Researcher: The target is the regulatory protein RecX from an unclassified Ferrovum, possibly just one domain of it.

Target sequence: MADISLRQKAISYLSRREHSRRELFKKLSPLAVSPDEIHQLLDTLEQEGLQSDLRTAEAIVRARQGKHGALRIKQDLLMHGIPDEIIQQVLVDVKDDELSQAKAVWAKRFQSLPSNAAERAKQGRYLQNRGFSMAIIQSLLRGDD

Starting minibinder sequence: SELEDFIDLLLDMLIDEKFEEAYLFFTDIEHAYEKGGMSRKTAYAELRKALEAFREQSPKMEYNYNMKISQLDEIAAAQ

A model of the two together, with the target as the first chain:
């Protein structure tokens, strides 16, 4: 038997950062006797306010703002096992701010809008690699207000 | 920074390959470094150790992990 209870291990994970329910389930599975034990613990932790999928999603969004567009942020949320309903909820504000965020990211790397096709492709690829949608990239590189 | 950019590209690779376990592990290191006060030197060591461990677990990804280890070593050597 481990020296640390399943609950103590879960609290240790949560003390380091927010975790989704699915994330904790996976991390606790090697330590638990059964899946029911984990589910019961996770219900308790959620009831106590120690675990929240919504807070986890919000923390992920905050960590990616200023770096990434909505497409990459959605992938981060999926990798963390955030339920689709919550993903849709938190992405609303991300998409509303996406052009502003893209402009900020662009300005850290580039000094002027593209003057030829090669430069446009370069700047577009840079933003695409950071997860900004093609519509946002096209709007930015055209110089739209 | 070069190290933050490296971590970002590493996470992007793990997303593309759908390596959830590795992605989540490296996200723990990312958080500790960016928010938790982990030193740059410690972050290099923790990243390298983790890359080697996941390389051992994932023979089909050996080339990808070797390339990331090489990139990490270059960043560390720049000092």
């Amino acid at each position: 038997m481990a020296d640390i209870s399943l609950r103590q291990k879960a609290i240790s994970y949560l003390s380091r950062r927010e975790h989704s329910r699915r994330e904790l389930f996976k991390k606790l599975s090697p330590l638990a006797v059964s899946p029911d034990e984990i589910h019961q613990l996770l219900d308790t932790l959620e009831q106590e306010g120690l675990q929240s999928d919504l807070r986890t999603a919000e923390a992920i969004v905050r960590a990616r703002q200023g770096k990434h567009g909505a497409l990459r942020i959605k992938q981060d949320l999926l990798m963390h096992g955030i339920p689709d309903e919550i993903i849709q909820q938190v992405l609303v504000d991300v998409k509303d701010d996406e052009l502003s965020q893209a402009k900020a990211v662009w300005a850290k790397r580039f000094q002027s809008l593209p003057s030829n096709a090669a430069e446009r492709a370069k700047q577009g690829r840079y933003l695409q690699n950071r997860g900004f949608s093609m519509a946002i990239i096209q709007s930015l590189l055209r110089g739209d207000d | 920074s070069e190290l933050e950019d490296f971590i970002d590209l590493l996470l992007d690779m793990l997303i593309d390959e759908k390596f959830e376990e590795a992605y989540l592990f490296f996200t723990d290191i990312e958080h500790a470094y960016e928010k938790g006060g982990m030193s740059r030197k410690t972050a290099y060591a923790e990243l390298r150790k983790a890359l080697e461990a996941f390389r051992e677990q994932s023979p089909k990804m050996e080339y990808n992990y070797n390339m990331k280890i090489s990139q990490l070593d270059e960043i560390a050597a720049a000092q």

All structures and binding effects here are model predictions, so experiments could show something different.

The first trial is G36E, in a binder loop where the glycine has no steady contact with the target. What happens?

Modeller: It gives a large predicted loss, and the binder can no longer be placed reliably on the target. Contacts do not explain this. Glycine can adopt backbone angles that other residues find difficult, so the loop may need it to turn properly.

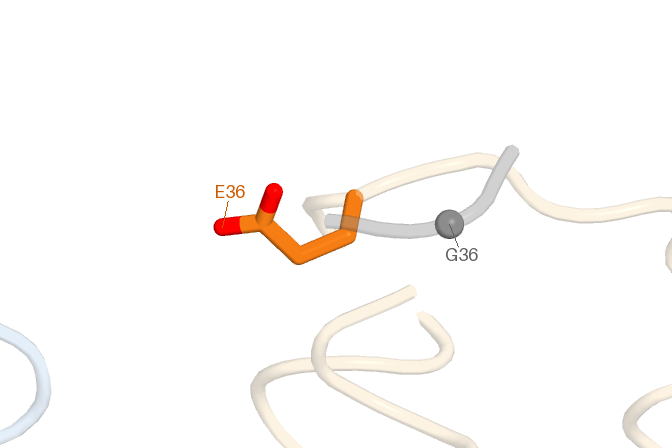
G36E laid onto the earlier pose with no target residue close enough to draw, in a scheme where old side chains are gray, new ones orange and target residues blue. Dashes in these pictures mark polar contacts in a single prediction; some don't hold up in repeat predictions, and the text doesn't count them.

Researcher: What about D8Y? In the binder's first helix, D8 hydrogen-bonds to target H68 and forms a salt bridge with R72.

Modeller: The predicted loss is large. The tyrosine still hydrogen-bonds to H68, rests against H68 and R72, and adds a hydrogen bond to the target backbone at N129. But the salt bridge to R72 is gone, as is the one from binder E34 to target K67. The new contacts apparently cannot make up for those charge pairs.

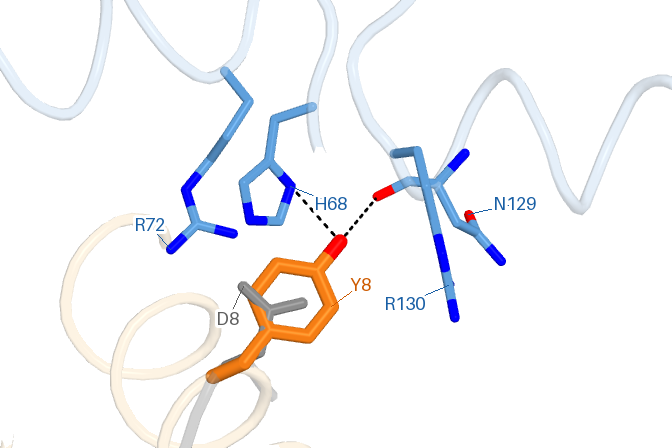
D8Y with target H68, R72, N129 and R130.

Researcher: In the same helix, I15 lies against target R72, Q75 and M79. How does I15K fare?

Modeller: It brings a large predicted loss, with no dependable binding arrangement. Isoleucine offers a greasy surface to methionine and to the carbon stretches of arginine and glutamine. Lysine probably fits that patch less well, and it would bring a positive charge close to R72.

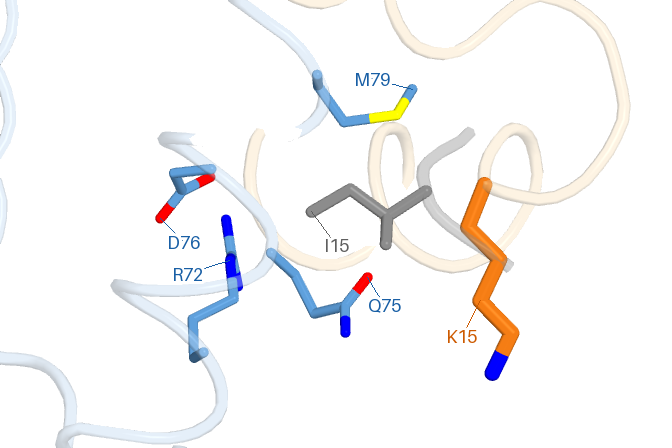
I15K laid onto the earlier pose, with target R72, Q75, D76 and M79.

Researcher: Take D8E+Y23R. D8 pairs with target H68 and R72, while Y23, in the binder's second helix, hydrogen-bonds to target D76 and nestles against D76, M79 and H80.

Modeller: Together they cause a large predicted loss and leave the binder's position uncertain. D8E keeps the charge but lengthens the side chain, and Y23R removes an aromatic ring from a well-packed site. The ring is a plausible suspect, but this trial cannot separate the two replacements.

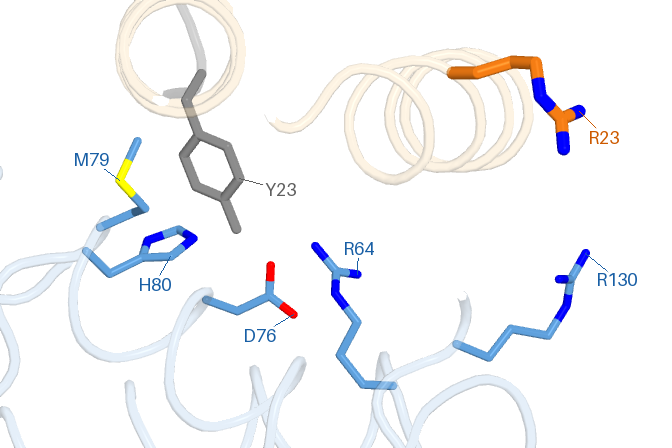
Y23R laid onto the earlier pose, with target R64, D76, M79, H80 and R130.

Researcher: And Y23S alone, at that same site against target D76, M79 and H80?

Modeller: Here too the prediction is a large loss, and no trustworthy complex emerges. Serine has a hydroxyl, but it is probably too short to reach D76 or cover M79 and H80. Tyrosine seems to matter for both its reach and its broad face.

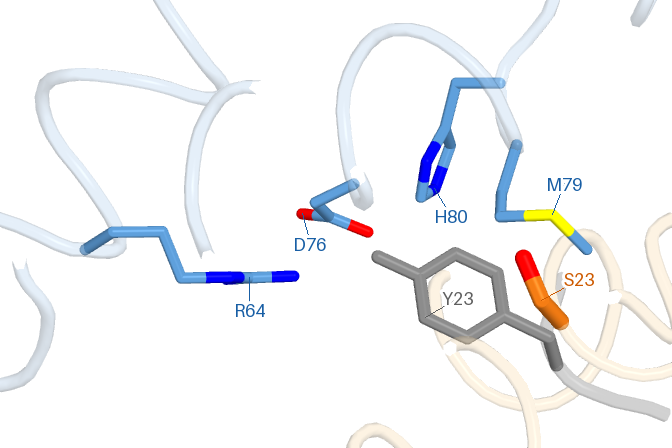
Y23S with target R64, D76, M79 and H80.

Researcher: E21 sits in the binder's second helix without a lasting target contact. What does E21D do?

Modeller: It yields a predicted gain. D21 forms a salt bridge with target K26, which binder E20 also engages. The charge is unchanged, so the shorter, less flexible side chain may simply hold it in a better place. This variant becomes the parent sequence, the best design so far and the one that further replacements build on.

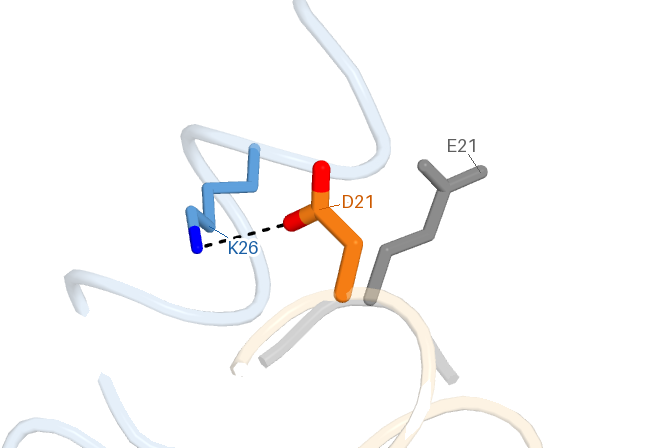
E21D with target K26.

Researcher: With D21 in place, how does G36E do? The loop glycine still makes no regular contact with the target.

Modeller: Again there is a large predicted loss, with no reliable placement of the binder. The added salt bridge does not offset whatever the glutamate disturbs, possibly the shape of the loop.

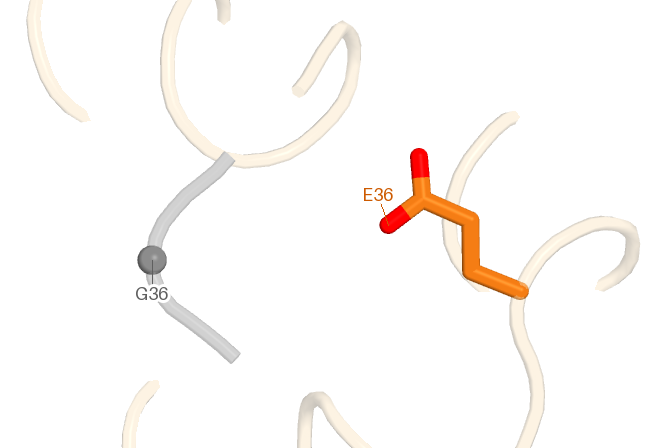
G36E laid onto the earlier pose, with no target residue near enough to show.

Researcher: Consider T27V+E52I. In the binder's second helix, T27 only grazes target R17, R64 and H80. E52, in the third helix, has no steady target partner.

Modeller: The pair produces a predicted gain, and both replacements join the parent sequence. V27 brushes the same residues and I52 has no steady partner either, so the contacts offer no explanation. Valine resembles threonine with a methyl in place of the hydroxyl, and both new residues are more hydrophobic. They might improve packing, but neither can be credited individually.

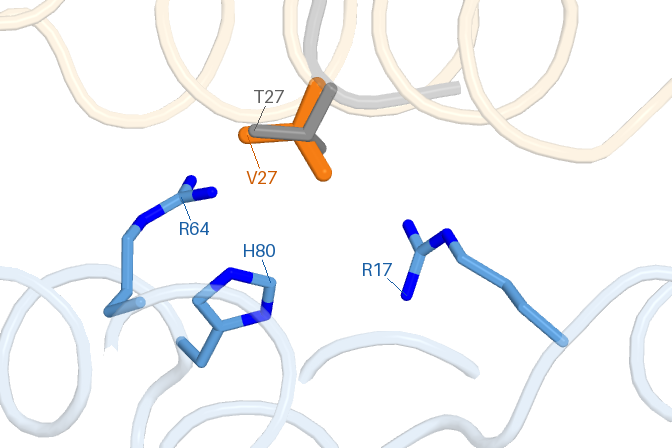
T27V with target R17, R64 and H80.

Researcher: What does G36E do in this updated parent sequence, where the glycine remains without a target partner?

Modeller: A large predicted loss follows. E36 finds no steady contact, the binder shifts on the target, and binder D8 stops resting against target H68. This suggests an indirect effect, in which a change in the loop alters how the helices sit.

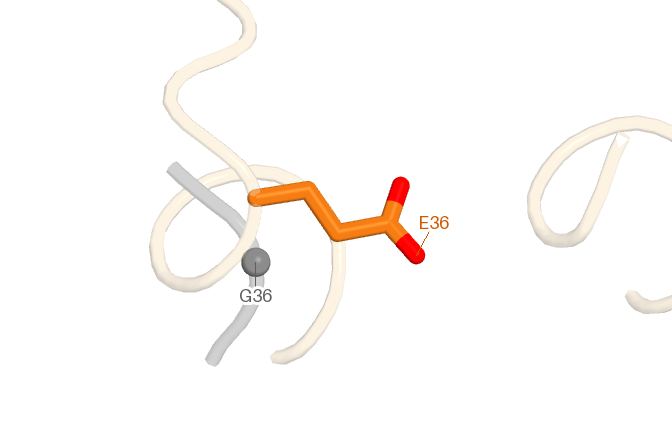
G36E with the old binder laid onto the new pose and no target residue within drawing range.

Researcher: In the parent sequence, D12 of the first helix forms a salt bridge with target R72. What comes of D12A?

Modeller: Predicted binding is essentially unchanged, so the parent sequence keeps D12. Alanine makes only a glancing contact with R72. This salt bridge appears dispensable, perhaps because an exposed charge pair gains little over contact with water, or because alanine's preference for helices compensates.

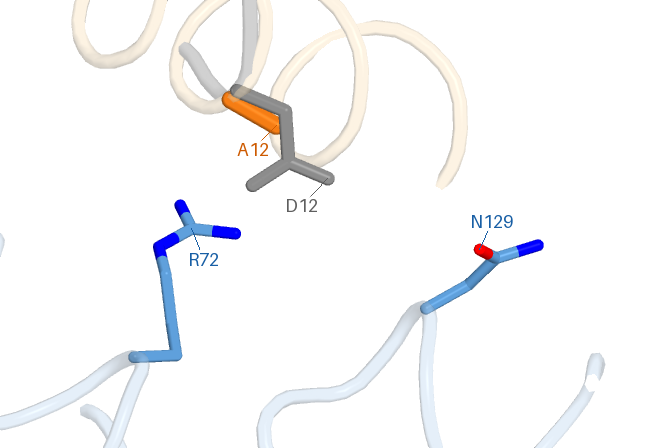
D12A with target R72 and N129.

Researcher: How about I15H+L24M? Binder I15 sits against target R72, Q75 and M79, and L24, in the second helix, leans on target E23 and H80.

Modeller: The result is a large predicted loss, without a credible docked structure. Histidine, like lysine, is more polar than isoleucine, which fits the idea that position 15 needs a hydrophobic side chain. The more flexible methionine at 24 could also contribute.

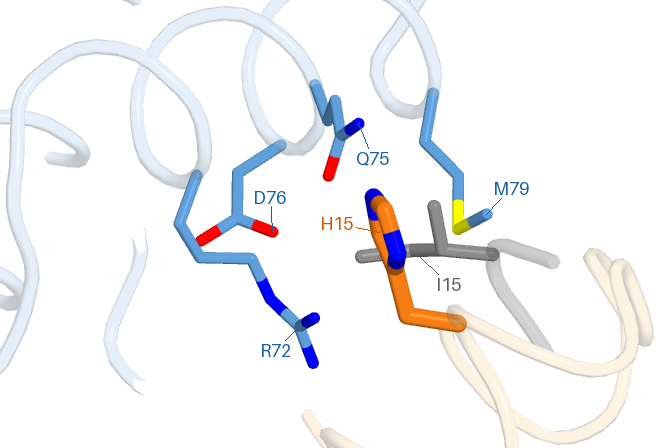
I15H with target R72, Q75, D76 and M79.

Researcher: F19, in a binder loop, just skims target M79. What is the effect of F19Q?

Modeller: It is about neutral in the prediction and is not carried forward. Glutamine skims M79 too. The aromatic ring probably adds little at this edge of the interface.

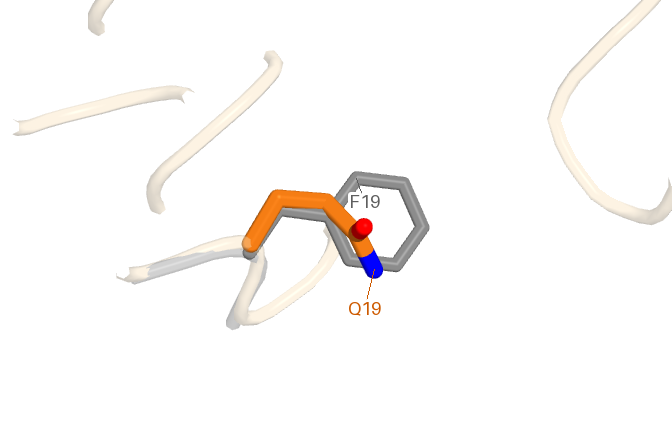
F19Q, with no target residue close enough to draw.

Researcher: Take F25H+G36E, in the binder's second helix and the loop after it. Neither original residue keeps up a contact with the target.

Modeller: They give a large predicted loss, and where the binder sits becomes unclear. G36E alone already does this much damage, so the trial says little about F25H.

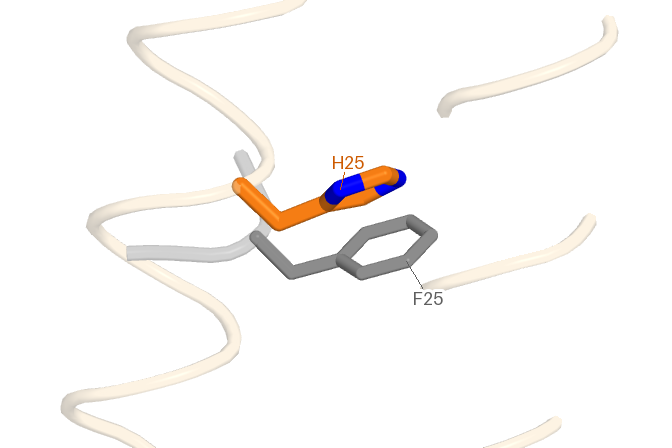
F25H laid onto the earlier pose, with no target residue near enough to show.

Researcher: What about L11M+Y23L? L11, in the binder's first helix, lightly touches target R64 and R72. Y23 hydrogen-bonds to target D76 and lies against D76, M79 and H80.

Modeller: A large loss is predicted, with no convincing bound arrangement. Leucine is hydrophobic but lacks both the flat ring and the hydroxyl. That agrees with the other replacements at 23, though L11M may share the responsibility.

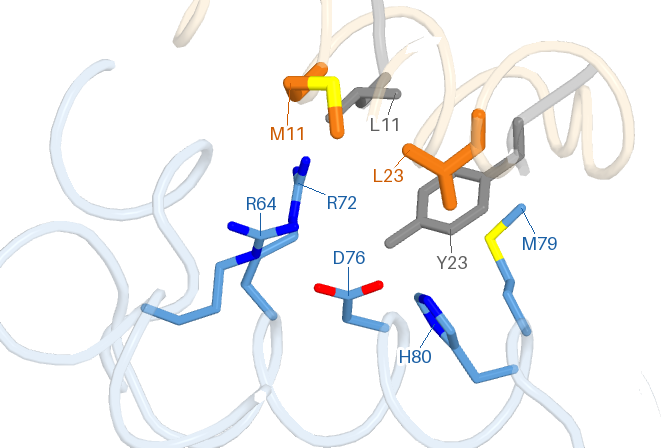
L11M+Y23L with target R64, R72, D76, M79 and H80.

Researcher: And L11Y+L24E? Binder L11 has that faint contact with target R64 and R72, while L24 rests on target E23 and H80.

Modeller: This combination shows a large predicted loss, and the complex cannot be modelled with any certainty. Glutamate at 24 would put a negative charge beside target E23, and tyrosine at 11 might crowd its neighbours. Either could account for the result.

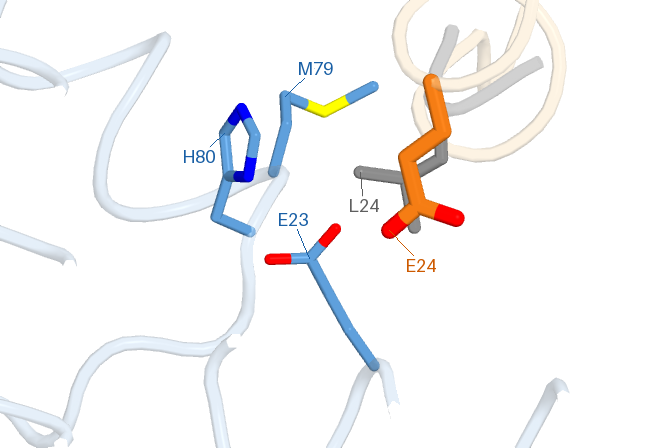
L24E laid onto the earlier pose, with target E23, M79 and H80.

Researcher: K41 is in the binder's third helix and has no persistent target contact. Does K41E change anything?

Modeller: There is no appreciable predicted change, and the parent sequence stays as it is. E41 also lacks a steady contact, so the charge here seems to matter little.

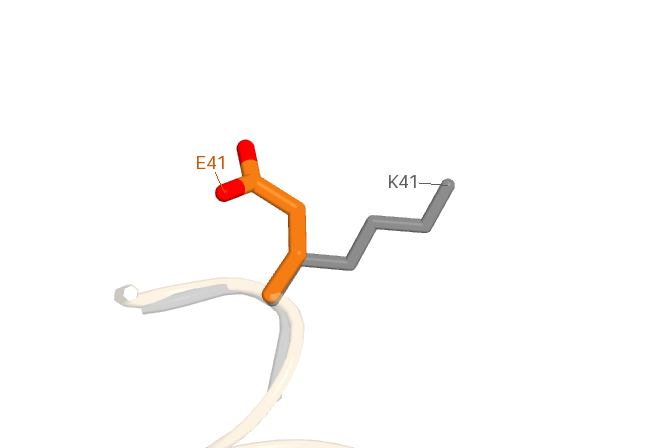
K41E, with no target residue within drawing range.

Researcher: Which design is best overall?

Modeller: The one carrying E21D+T27V+E52I. It shows a large predicted gain over the start, and its interface is modelled with confidence.

Final sequence: SELEDFIDLLLDMLIDEKFEDAYLFFVDIEHAYEKGGMSRKTAYAELRKALIAFREQSPKMEYNYNMKISQLDEIAAAQ

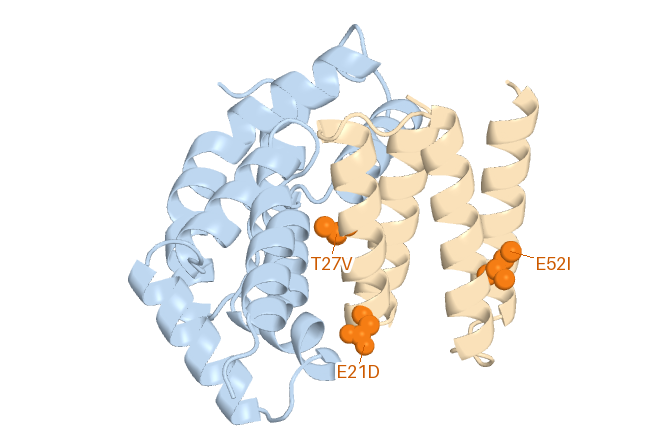
The final complex, with the target pale blue, the binder pale orange and the side chains that differ from the start as orange spheres.

Researcher: What does this target want from a binder?

Modeller: The predictions favor a well-packed centre around target M79 and H80, supplied by the binder's first two helices. They favor hydrophobic isoleucine at 15 and tyrosine at 23, whose ring covers that patch while its hydroxyl reaches target D76. Leucine at 24 extends the packing to target E23 and H80, though it was never replaced alone.

Around that centre, acidic binder residues meet basic target residues. E20 pairs with R22 and K26, D21 with K26, D28 with R17 and K27, E30 with R64, and E34 with K67. D12 pairs with R72 but appears optional. Binder D8 rests on target H68, and binder H31 lies against target R17 and hydrogen-bonds to the backbone of R16.

The predictions also favor aspartate over glutamate at 21 and V27 together with I52, while positions 19 and 41 tolerate the replacements tried. They argue against tyrosine at 8, a positive charge at 15, giving up the tyrosine at 23, and glutamate in place of G36, even though that glycine makes no steady contact with the target.